Fitting a minibinder to a TonB C-terminal domain

The chemical problem at this site is to cover greasy side chains while satisfying the polar groups scattered among them. The target, a TonB C-terminal domain-containing protein from unclassified Bacteroidota, presents a strand with free backbone hydrogen-bonding groups, flanked by methionines, lysines and a helix that carries both aromatic and acidic residues. Nothing here rests on a binding experiment: every structure and every effect is a computed prediction.

The target sequence: MKNLYLIFLCLISLNGFSQINQEIKTEQVAHYPEGDDAFFMYLTKTLNYSPEAKLDKIRGKLMFSFDVDADSTISNIVFMNNIGYGVEDSLKNLLTPLKFAPKIMNGKKFKSNTMFTFPVFAH

The 77-residue starting binder: MKPYDPKDITRVEEKGDAFYFYFKDGSKSPAISYEDDGNPVIFNIKDKKYKAKFTRLFKDEETGEYALKFNIEEVED

In silico complex, binder last:
């Protein structure tokens, strides 16, 4: 009764087809457990600027990415621009211990990359 | 599905009401409009297909600018 068909007739079989899995769905993108808005509020509150950065009132938009591993750890932090004044290193130190909820696809956890822009204004 | 390699994108540029990804081979994405917030954008760079999605997050009251989150993946056709 399998793939021979005559009529309709076909089959099923143990190829009985209730494969919900044939559609791959992303159920969850990587995100901060308390929400990504809370992530940015935490960075804004916690990121310290050097005295020199504050005196110069440095401002810009910092662009960075990282991997969220299936075990929720962050790795492979990459900065796509450079504000300077030690901002990149300070942010890297804040990010490294954080946990993110990983990507989930069809009930399984996967490593994925996420990218952000973050407004910076030392004053 | 292939994980996106972060080294492929060298910078992001904002210009007008859009932004663009620049790739290390000098290629540039199509314009990604701020009106695409929350909607996937699919584009090709040479032989690779990418799916990108962004959301506007927290608006910084002092700068008036949004933090943005992007999810970018290289997709198979």
């Amino acid at each position: 009764m399998k793939n021979l068909y005559l009529i309709f007739l076909c089959l099923i079989s143990l190829n009985g087809f209730s494969q919900i899995n044939q559609e791959i769905k992303t159920e969850q993108v990587a995100h901060y457990p308390e929400g990504d808005d809370a992530f940015f509020m935490y960075l804004t509150k916690t990121l310290n600027y050097s005295p020199e950065a504050k005196l110069d009132k440095i401002r810009g938009k910092l662009m960075f990415s990282f991997d969220v591993d299936a075990d929720s750890t962050i790795s492979n932090i990459v900065f796509m621009n450079n504000i300077g004044y030690g901002v990149e290193d300070s942010l890297k130190n804040l990010l490294t211990p954080l946990k993110f909820a990983p990507k989930i696809m069809n009930g399984k956890k996967f490593k994925s990359n996420t990218m952000f822009t973050f407004p910076v204004f030392a004053h | 599905m292939k994980p996106y390699d972060p080294k492929d994108i060298t910078r992001v540029e904002e210009k007008g009401d859009a932004f663009y990804f620049y790739f290390k081979d000098g290629s540039k994405s199509p314009a990604i409009s701020y009106e695409d917030d929350g909607n996937p954008v699919i584009f090709n760079i040479k032989d690779k297909k990418y799916k990108a999605k962004f959301t506007r997050l927290f608006k910084d009251e002092e700068t008036g600018e949004y933090a943005l989150k992007f999810n970018i993946e290289e997709v198979e056709d």

The binder's fifth strand pairs with the target's strand at Met115 and Thr117, and its fourth lies against the helix around target Phe40. Each trial modifies the parent sequence, meaning the best design so far, and is compared with it. Substituted residues always belong to the binder, and the partners they touch belong to the target.

1. T10V/A67F. Thr10, in the first strand, only grazes Met80, while Ala67, in the fifth, rests against Phe40. The variant scores below the parent sequence. Val10 remains peripheral, but Phe67 reaches Phe39, Phe40, Leu43 and the stretch from Phe116 to Pro119. Binder Phe70 meanwhile loses its packing against Thr117, so the ring may gain its contacts at some cost to the fit between the strands.

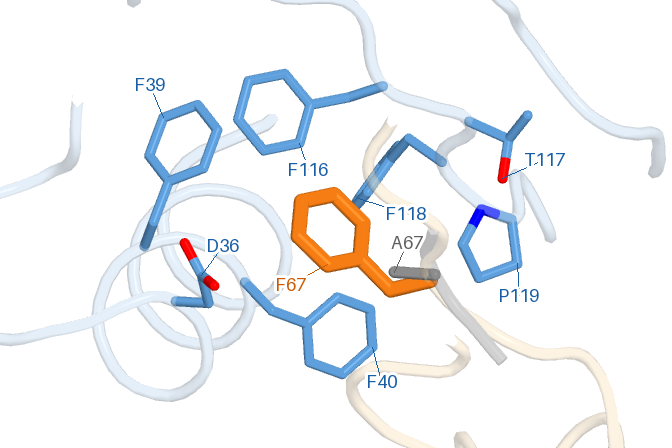
A67F near target Phe39, Phe40 and Phe118, with the old side chain gray, the new one orange and target residues blue. Throughout, dashed lines are the polar contacts of just the one model drawn; a bond that most other predictions lack is treated as absent in the text.

2. F58K/A67S. Phe58, in the fourth strand, lies on Met41 and hydrogen-bonds to Asp37 through its backbone; Ala67 touches Phe40. Together the substitutions are predicted to be damaging. Ser67 keeps the Phe40 contact, whereas Lys58 retains the backbone bond but leaves Met41 for Asp37, and binder Thr63 loses Phe121. Uncovering the methionine is a plausible cost.

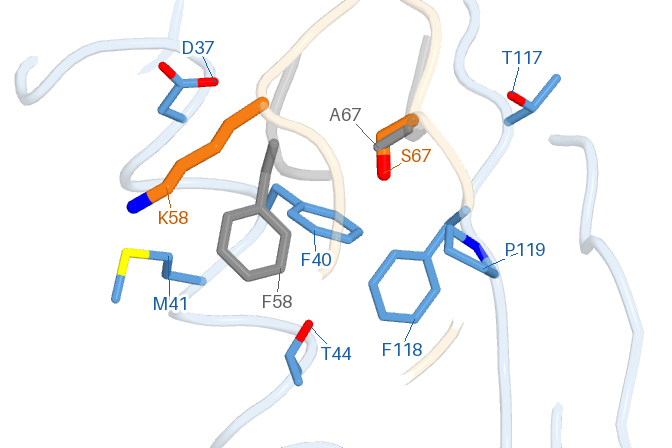
F58K and A67S with target Asp37, Phe40 and Met41.

3. R11Q/I72R. Arg11, in the first strand, brushes Met80, and Ile72, in the fifth, lightly touches Asn113 and Met115. This pair scores far below the parent sequence, and the binder can no longer be placed reliably. Such faint contacts explain little, although a long, charged arginine may be a poor neighbor for Met115.

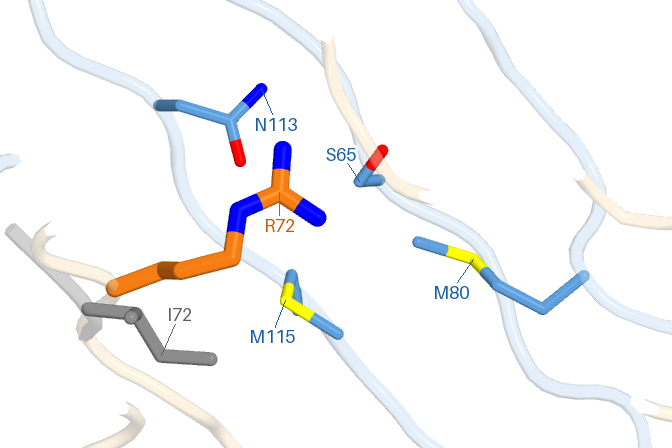
I72R with target Met80, Asn113 and Met115.

4. E14R/L68Q. Glu14, in the first strand, makes a salt bridge with Lys61, and the backbone of Leu68 pairs with Thr117. The substitutions are predicted to be severely damaging, leaving no dependable model of the complex. Arginine would face a like charge, and glutamine, though it has the same backbone groups as leucine, may support the pairing strand less well.

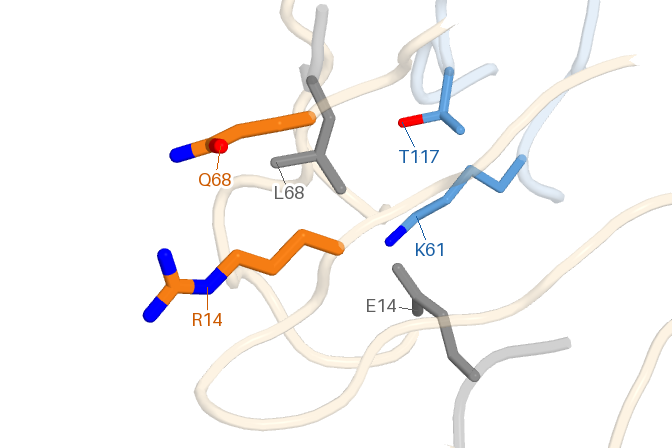
E14R and L68Q with target Lys61 and Thr117, the variant laid onto the parent's pose.

5. E65D/A67D. Glu65, in the fifth strand, lies against Pro119 and forms a salt bridge with Lys61; Ala67 meets Phe40. The result scores far below the parent sequence, with the binder's position uncertain. A carboxylate at 67 would probably have to shed water beside an aromatic ring, and the shorter Asp65 might reach its partners less easily.

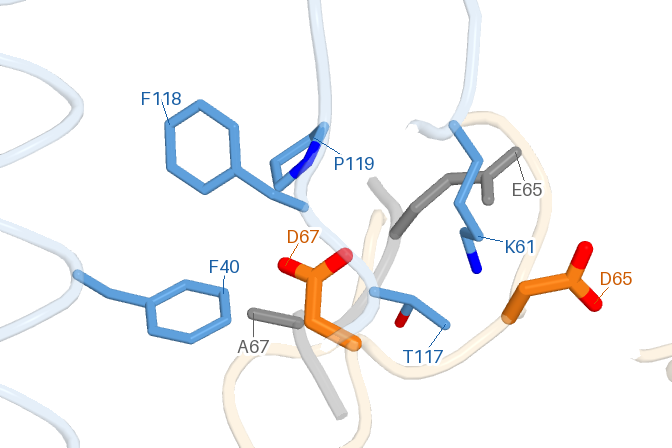
E65D and A67D with target Phe40, Lys61 and Pro119.

6. Y4E/F21H. Tyr4, in the N-terminal loop, leans on Asn113, and Phe21, in the second strand, just reaches Met115. Replacing both is predicted to be highly damaging, and no trustworthy arrangement emerges. Both positions become more polar, which could weaken the cover over this part of the target or the binder's own packing.

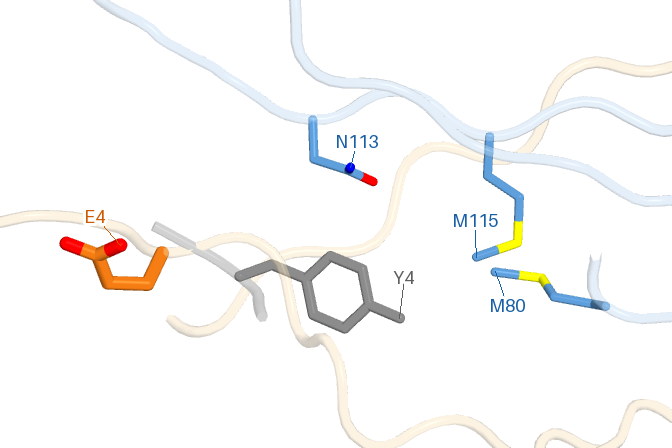
Y4E with target Met80, Asn113 and Met115, the variant laid onto the parent's pose.

7. V12Y/F70N. Val12, in the first strand, contacts Met63. Phe70, in the fifth, covers Met115 and Thr117 while its backbone bonds to Thr114 and Met115. The variant scores below the parent sequence and cannot be positioned with confidence. Asparagine likely gives up nonpolar cover at the heart of the pairing, and tyrosine may crowd a space that valine fits.

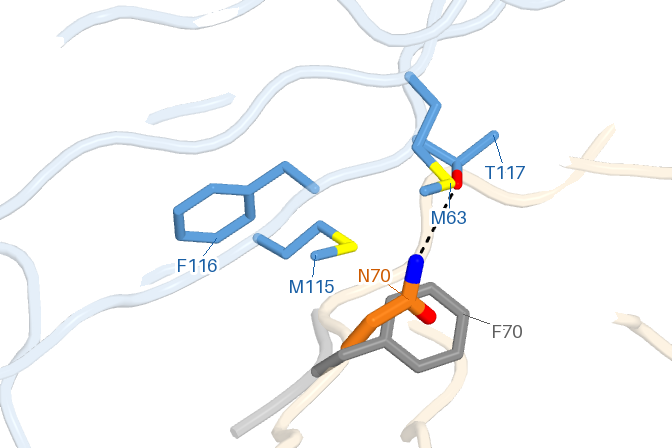
F70N with target Met63, Met115 and Thr117.

8. E14R/F58E. Glu14 pairs with the charge of Lys61, and Phe58 sits on Met41 with its backbone bonded to Asp37. The predicted damage is large, and the complex is poorly defined. Each substitution would bring like charges together, Arg14 near Lys61 and Glu58 near Asp37, so either could be responsible.

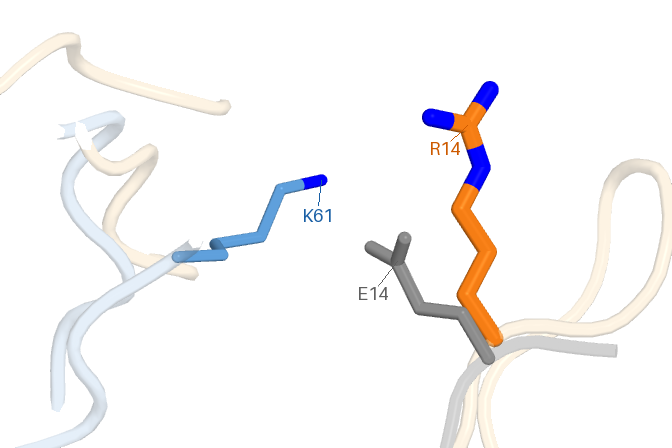
E14R with target Lys61, the variant laid onto the parent's pose.

9. K69Y/F70I. Lys69, in the fifth strand, lies along Phe116, forms a salt bridge with Asp36 and hydrogen-bonds to the backbone of Ala30. Phe70 covers Met115 and Thr117 and shares in the strand pairing. This combination scores far below the parent sequence, without a credible placement. Lysine's hydrocarbon stem and charged tip seem well matched to these mixed surroundings. Tyrosine cannot supply the charge, and isoleucine reaches less far than phenylalanine.

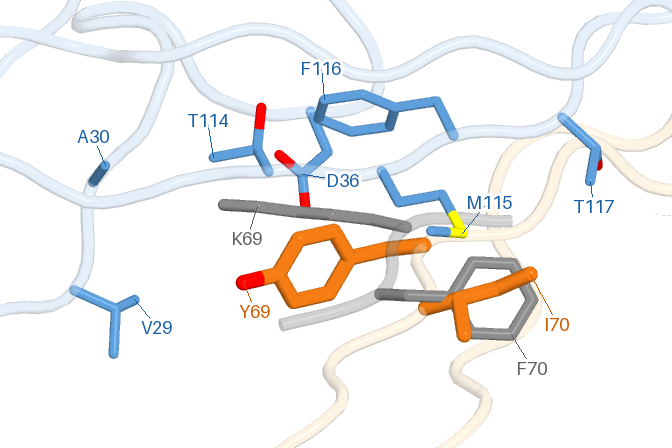
K69Y and F70I with target Ala30, Asp36, Met115 and Phe116.

10. Y4D/A67Y. Tyr4 rests on Asn113 and Ala67 on Phe40. The pair is predicted to be strongly damaging, and how the chains meet becomes unclear. Tyr67 would push a large ring and a hydroxyl toward a nonpolar patch, while Asp4 removes the loop's aromatic surface; both are plausible liabilities.

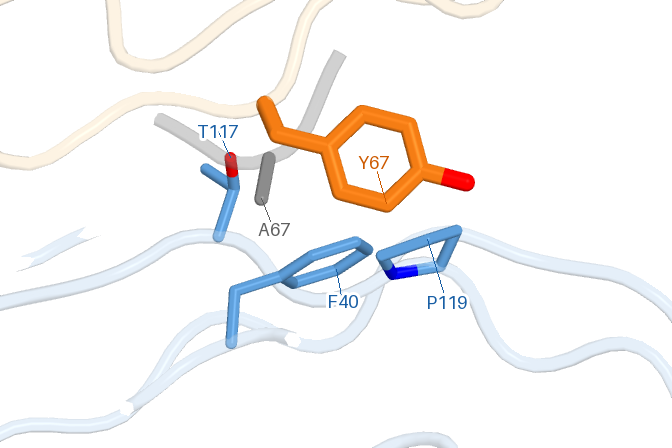
A67Y with target Phe40, Thr117 and Pro119.

11. Y34K/R56Y. Tyr34, in a loop, skims Lys61, and Arg56, in the fourth strand, has no persistent partner. The variant scores above the parent sequence and takes its place. Lys34 makes no lasting contact, but Tyr56 lies across Asp36, Asp37 and Phe40, and binder Pro6 settles against Ser65, Val78 and Met80. These gains accompany the loss of the Glu14 salt bridge, Leu57's contact with Asp36 and Phe70's with Thr117. A ring with a polar tip seems suited to this partly acidic helix face, though Lys34 may contribute too.

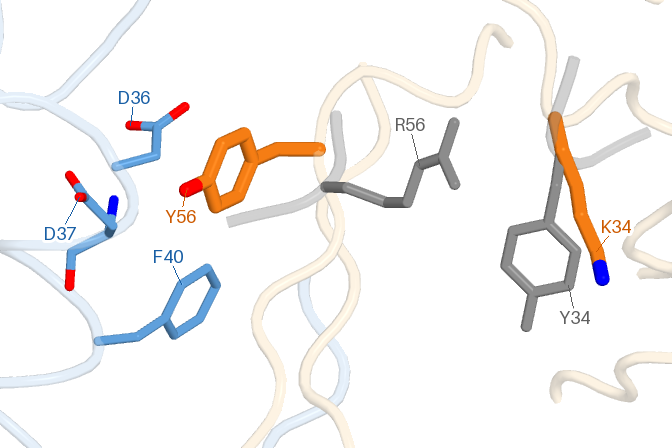
Y34K and R56Y with target Asp36, Asp37 and Phe40, the old binder laid onto the new pose.

12. A67H/L68I. In the new parent sequence, Ala67 touches both Phe40 and Phe118, and Leu68 still pairs with Thr117. These substitutions are predicted to be very damaging, and the modelled placement is unreliable. A polar imidazole may fit badly between the phenylalanines, and isoleucine's branching close to the backbone could alter how the strand sits.

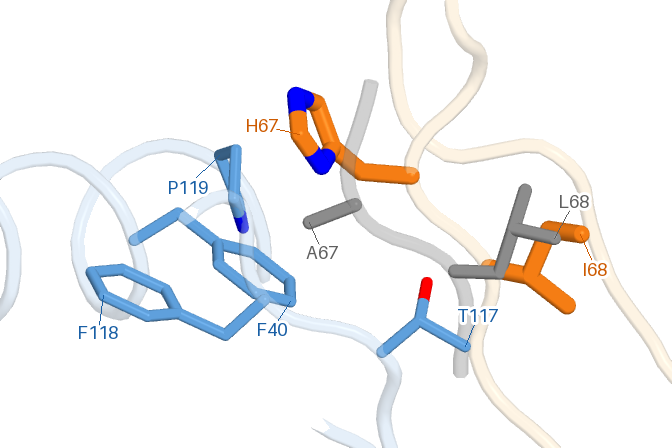
A67H and L68I with target Phe40, Thr117 and Phe118.

13. Y4F/R11Y. Tyr4 contacts Asn113, while Arg11 now grazes Met63. The variant scores below the parent sequence. Phe4 and Tyr11 reproduce those contacts, although binder Ile9 loses Met80. The missing hydroxyl at position 4 might matter beside a polar asparagine, but the contacts offer no firm explanation.

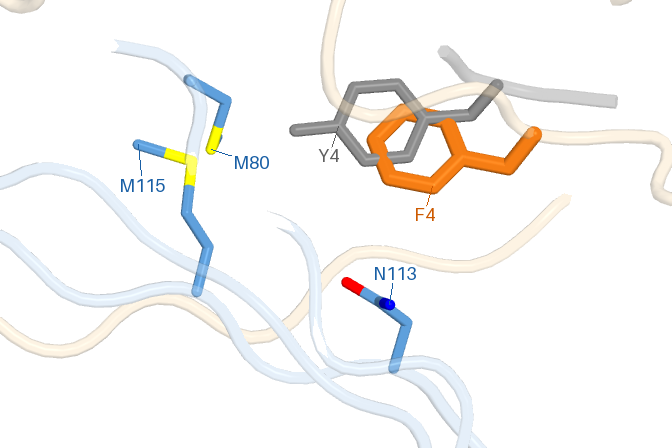
Y4F with target Met80, Asn113 and Met115.

14. R11K/I72S. Arg11 is at the margin of Met63, and Ile72 now sits against Met115. The pair scores far below the parent sequence. Lys11 finds no stable partner; Ser72 still touches Met115 and adds hydrogen bonds to Asn113, including a backbone pairing. However, the binder shifts, its Tyr4 leaving Asn113 and its Pro6 exchanging Ser65 and Val78 for Met63. The extra bonds apparently fail to repay that rearrangement.

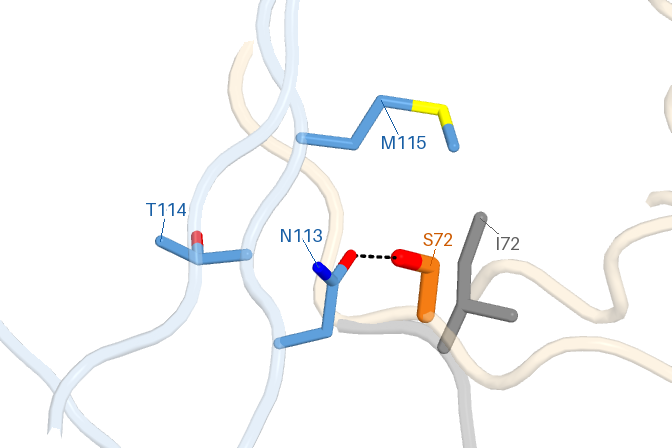
I72S with target Asn113, Thr114 and Met115.

15. A67S/N71D. Ala67 touches Phe40 and Phe118, and Asn71, in the same strand, lies against Val29 and hydrogen-bonds to Thr114. The change is predicted to be advantageous, and this variant becomes the parent sequence. Ser67 keeps only Phe40 and Asp71 only Val29. Binder Lys69 gains Thr114, while Phe70 loses its backbone bond to that residue. The contacts do not explain the gain. Serine is presumably small enough to fit, but it also appears in trial 2 and cannot be credited alone.

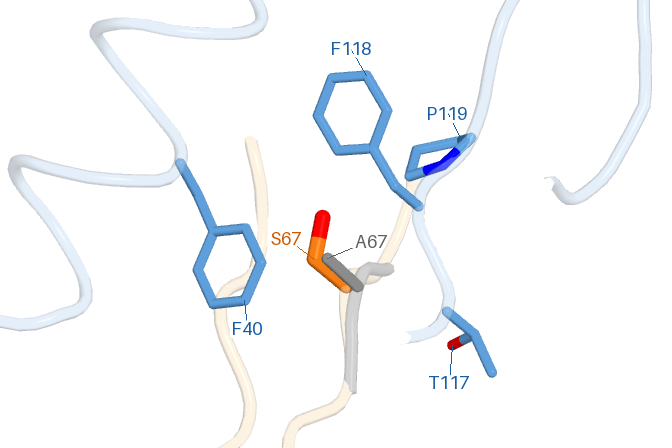
A67S with target Phe40, Thr117 and Phe118.

16. F58K/I72L. Phe58 now spans Asp37, Phe40 and Met41, and Ile72 contacts Met115. This variant scores below the parent sequence. Lys58 trades its helix packing for a salt bridge with Asp37, and Leu72 keeps Met115 while pairing with the backbone of Asn113. The binder moves, separating its Met1 from Ser112 and its Tyr4 from Asn113. An exposed salt bridge is probably poor compensation for the ring, and the shift may add to the cost.

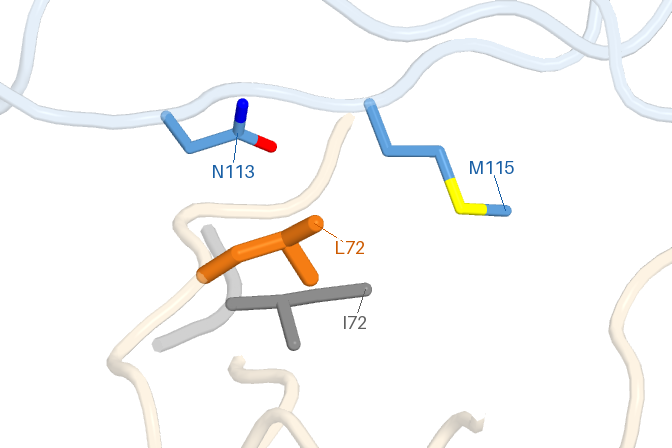
I72L with target Asn113 and Met115.

17. E65F/S67F. Glu65 lies against Pro119 and Ser67 against Phe40. The double substitution is predicted to be severely damaging. Phe65 adds Gly60 and Lys61, and Phe67 spreads over Phe39, Phe40, Phe116, Phe118 and Pro119. Although binder Glu14 regains its salt bridge, the pose changes and the contacts from Met1 to Ser112 and Tyr4 to Asn113 disappear. Bulk in this strand may lever the binder out of position.

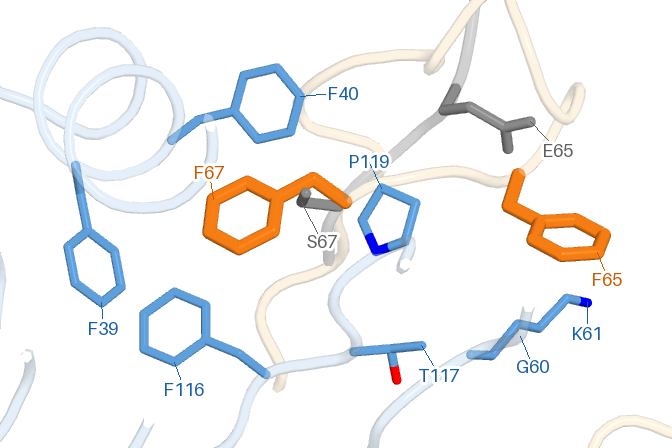
E65F and S67F with target Phe39, Phe40, Lys61 and Pro119.

18. E14K/E65F. Glu14 has no consistent partner in this parent sequence, and Glu65 touches Pro119. The pair scores below the parent sequence. Lys14 stays unengaged, Phe65 contacts Gly60, Lys61 and Pro119, and binder Tyr56 gains a hydrogen bond to Asp37, but binder Phe58 loses Asp37, Phe40 and Met41. That loss may outweigh the gains, and removing two acids near Lys61 could also be unfavorable.

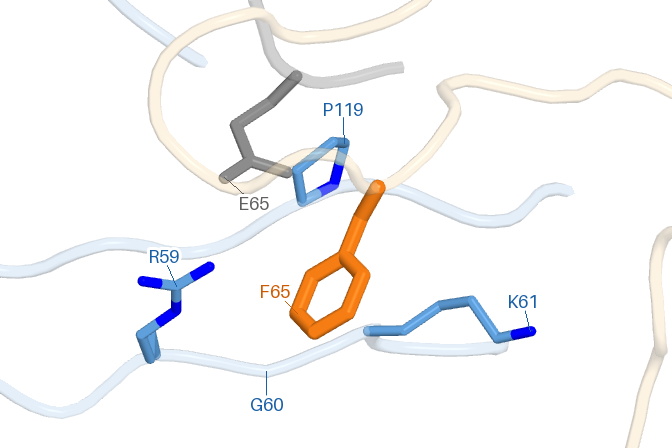
E65F with target Gly60, Lys61 and Pro119, the old binder laid onto the new pose.

19. E65F/I72L. Glu65 meets Pro119, and Ile72 meets Met115. The variant scores far below the parent sequence. Phe65 reaches Pro119 and Phe121, and Leu72 again pairs with Asn113 while touching Met115. The binder slips, losing the Met1 contact with Ser112 and the Tyr4 contacts with Asn113. Similar shifts in trials 14 and 16 suggest that isoleucine at 72 helps preserve the parent's arrangement.

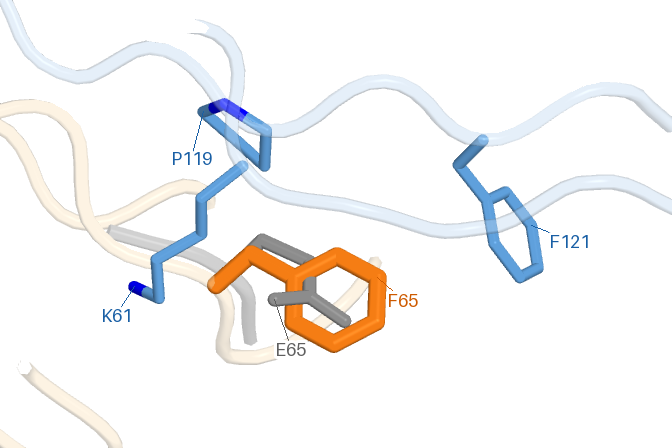
E65F with target Lys61, Pro119 and Phe121.

The best design overall comes from trial 15 and carries Y34K/R56Y/A67S/N71D. It scores far above the starting binder, and its interface is predicted with confidence.

Its sequence: MKPYDPKDITRVEEKGDAFYFYFKDGSKSPAISKEDDGNPVIFNIKDKKYKAKFTYLFKDEETGEYSLKFDIEEVED

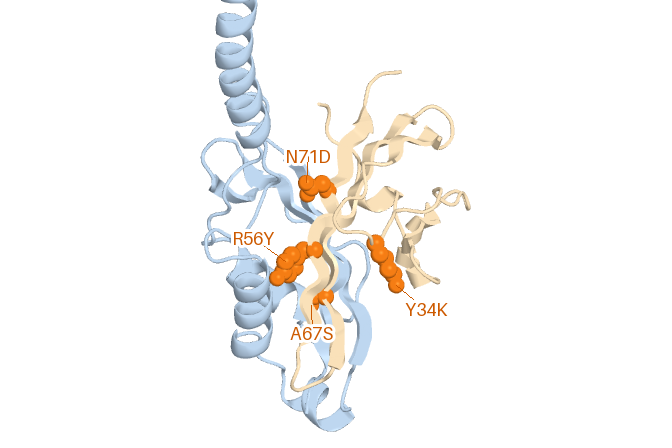
The whole final complex, with the target pale blue, the binder pale orange and the side chains that differ from the start shown as orange spheres.

The predictions favor a binder built around backbone pairing, with Leu68 opposite target Thr117 and Phe70 opposite target Met115. Along that strand they favor a small residue at 67 against Phe40, lysine at 69 to reach Asp36 and the Ala30 backbone, isoleucine at 72 on Met115, and glutamate at 65 beside Pro119. The best design also places Asp71 against Val29 and keeps a salt bridge from Glu73 to Lys103. The target's helix appears to want aromatic cover from positions 56 and 58. On the other flank, binder Tyr4 meets Asn113, while the nonpolar Pro6, Ile9 and Val12 cover the patch formed by Met63, Val78 and Met80.

Because every trial changes two residues, these preferences remain inferences. The predictions argue against rings or an acid at 67, a charge at 58, an acid at 4, a base at 14 and phenylalanine at 65. They also disfavor added contacts that come at the price of pulling the binder's N-terminal loop or Phe58 away from its place on the target.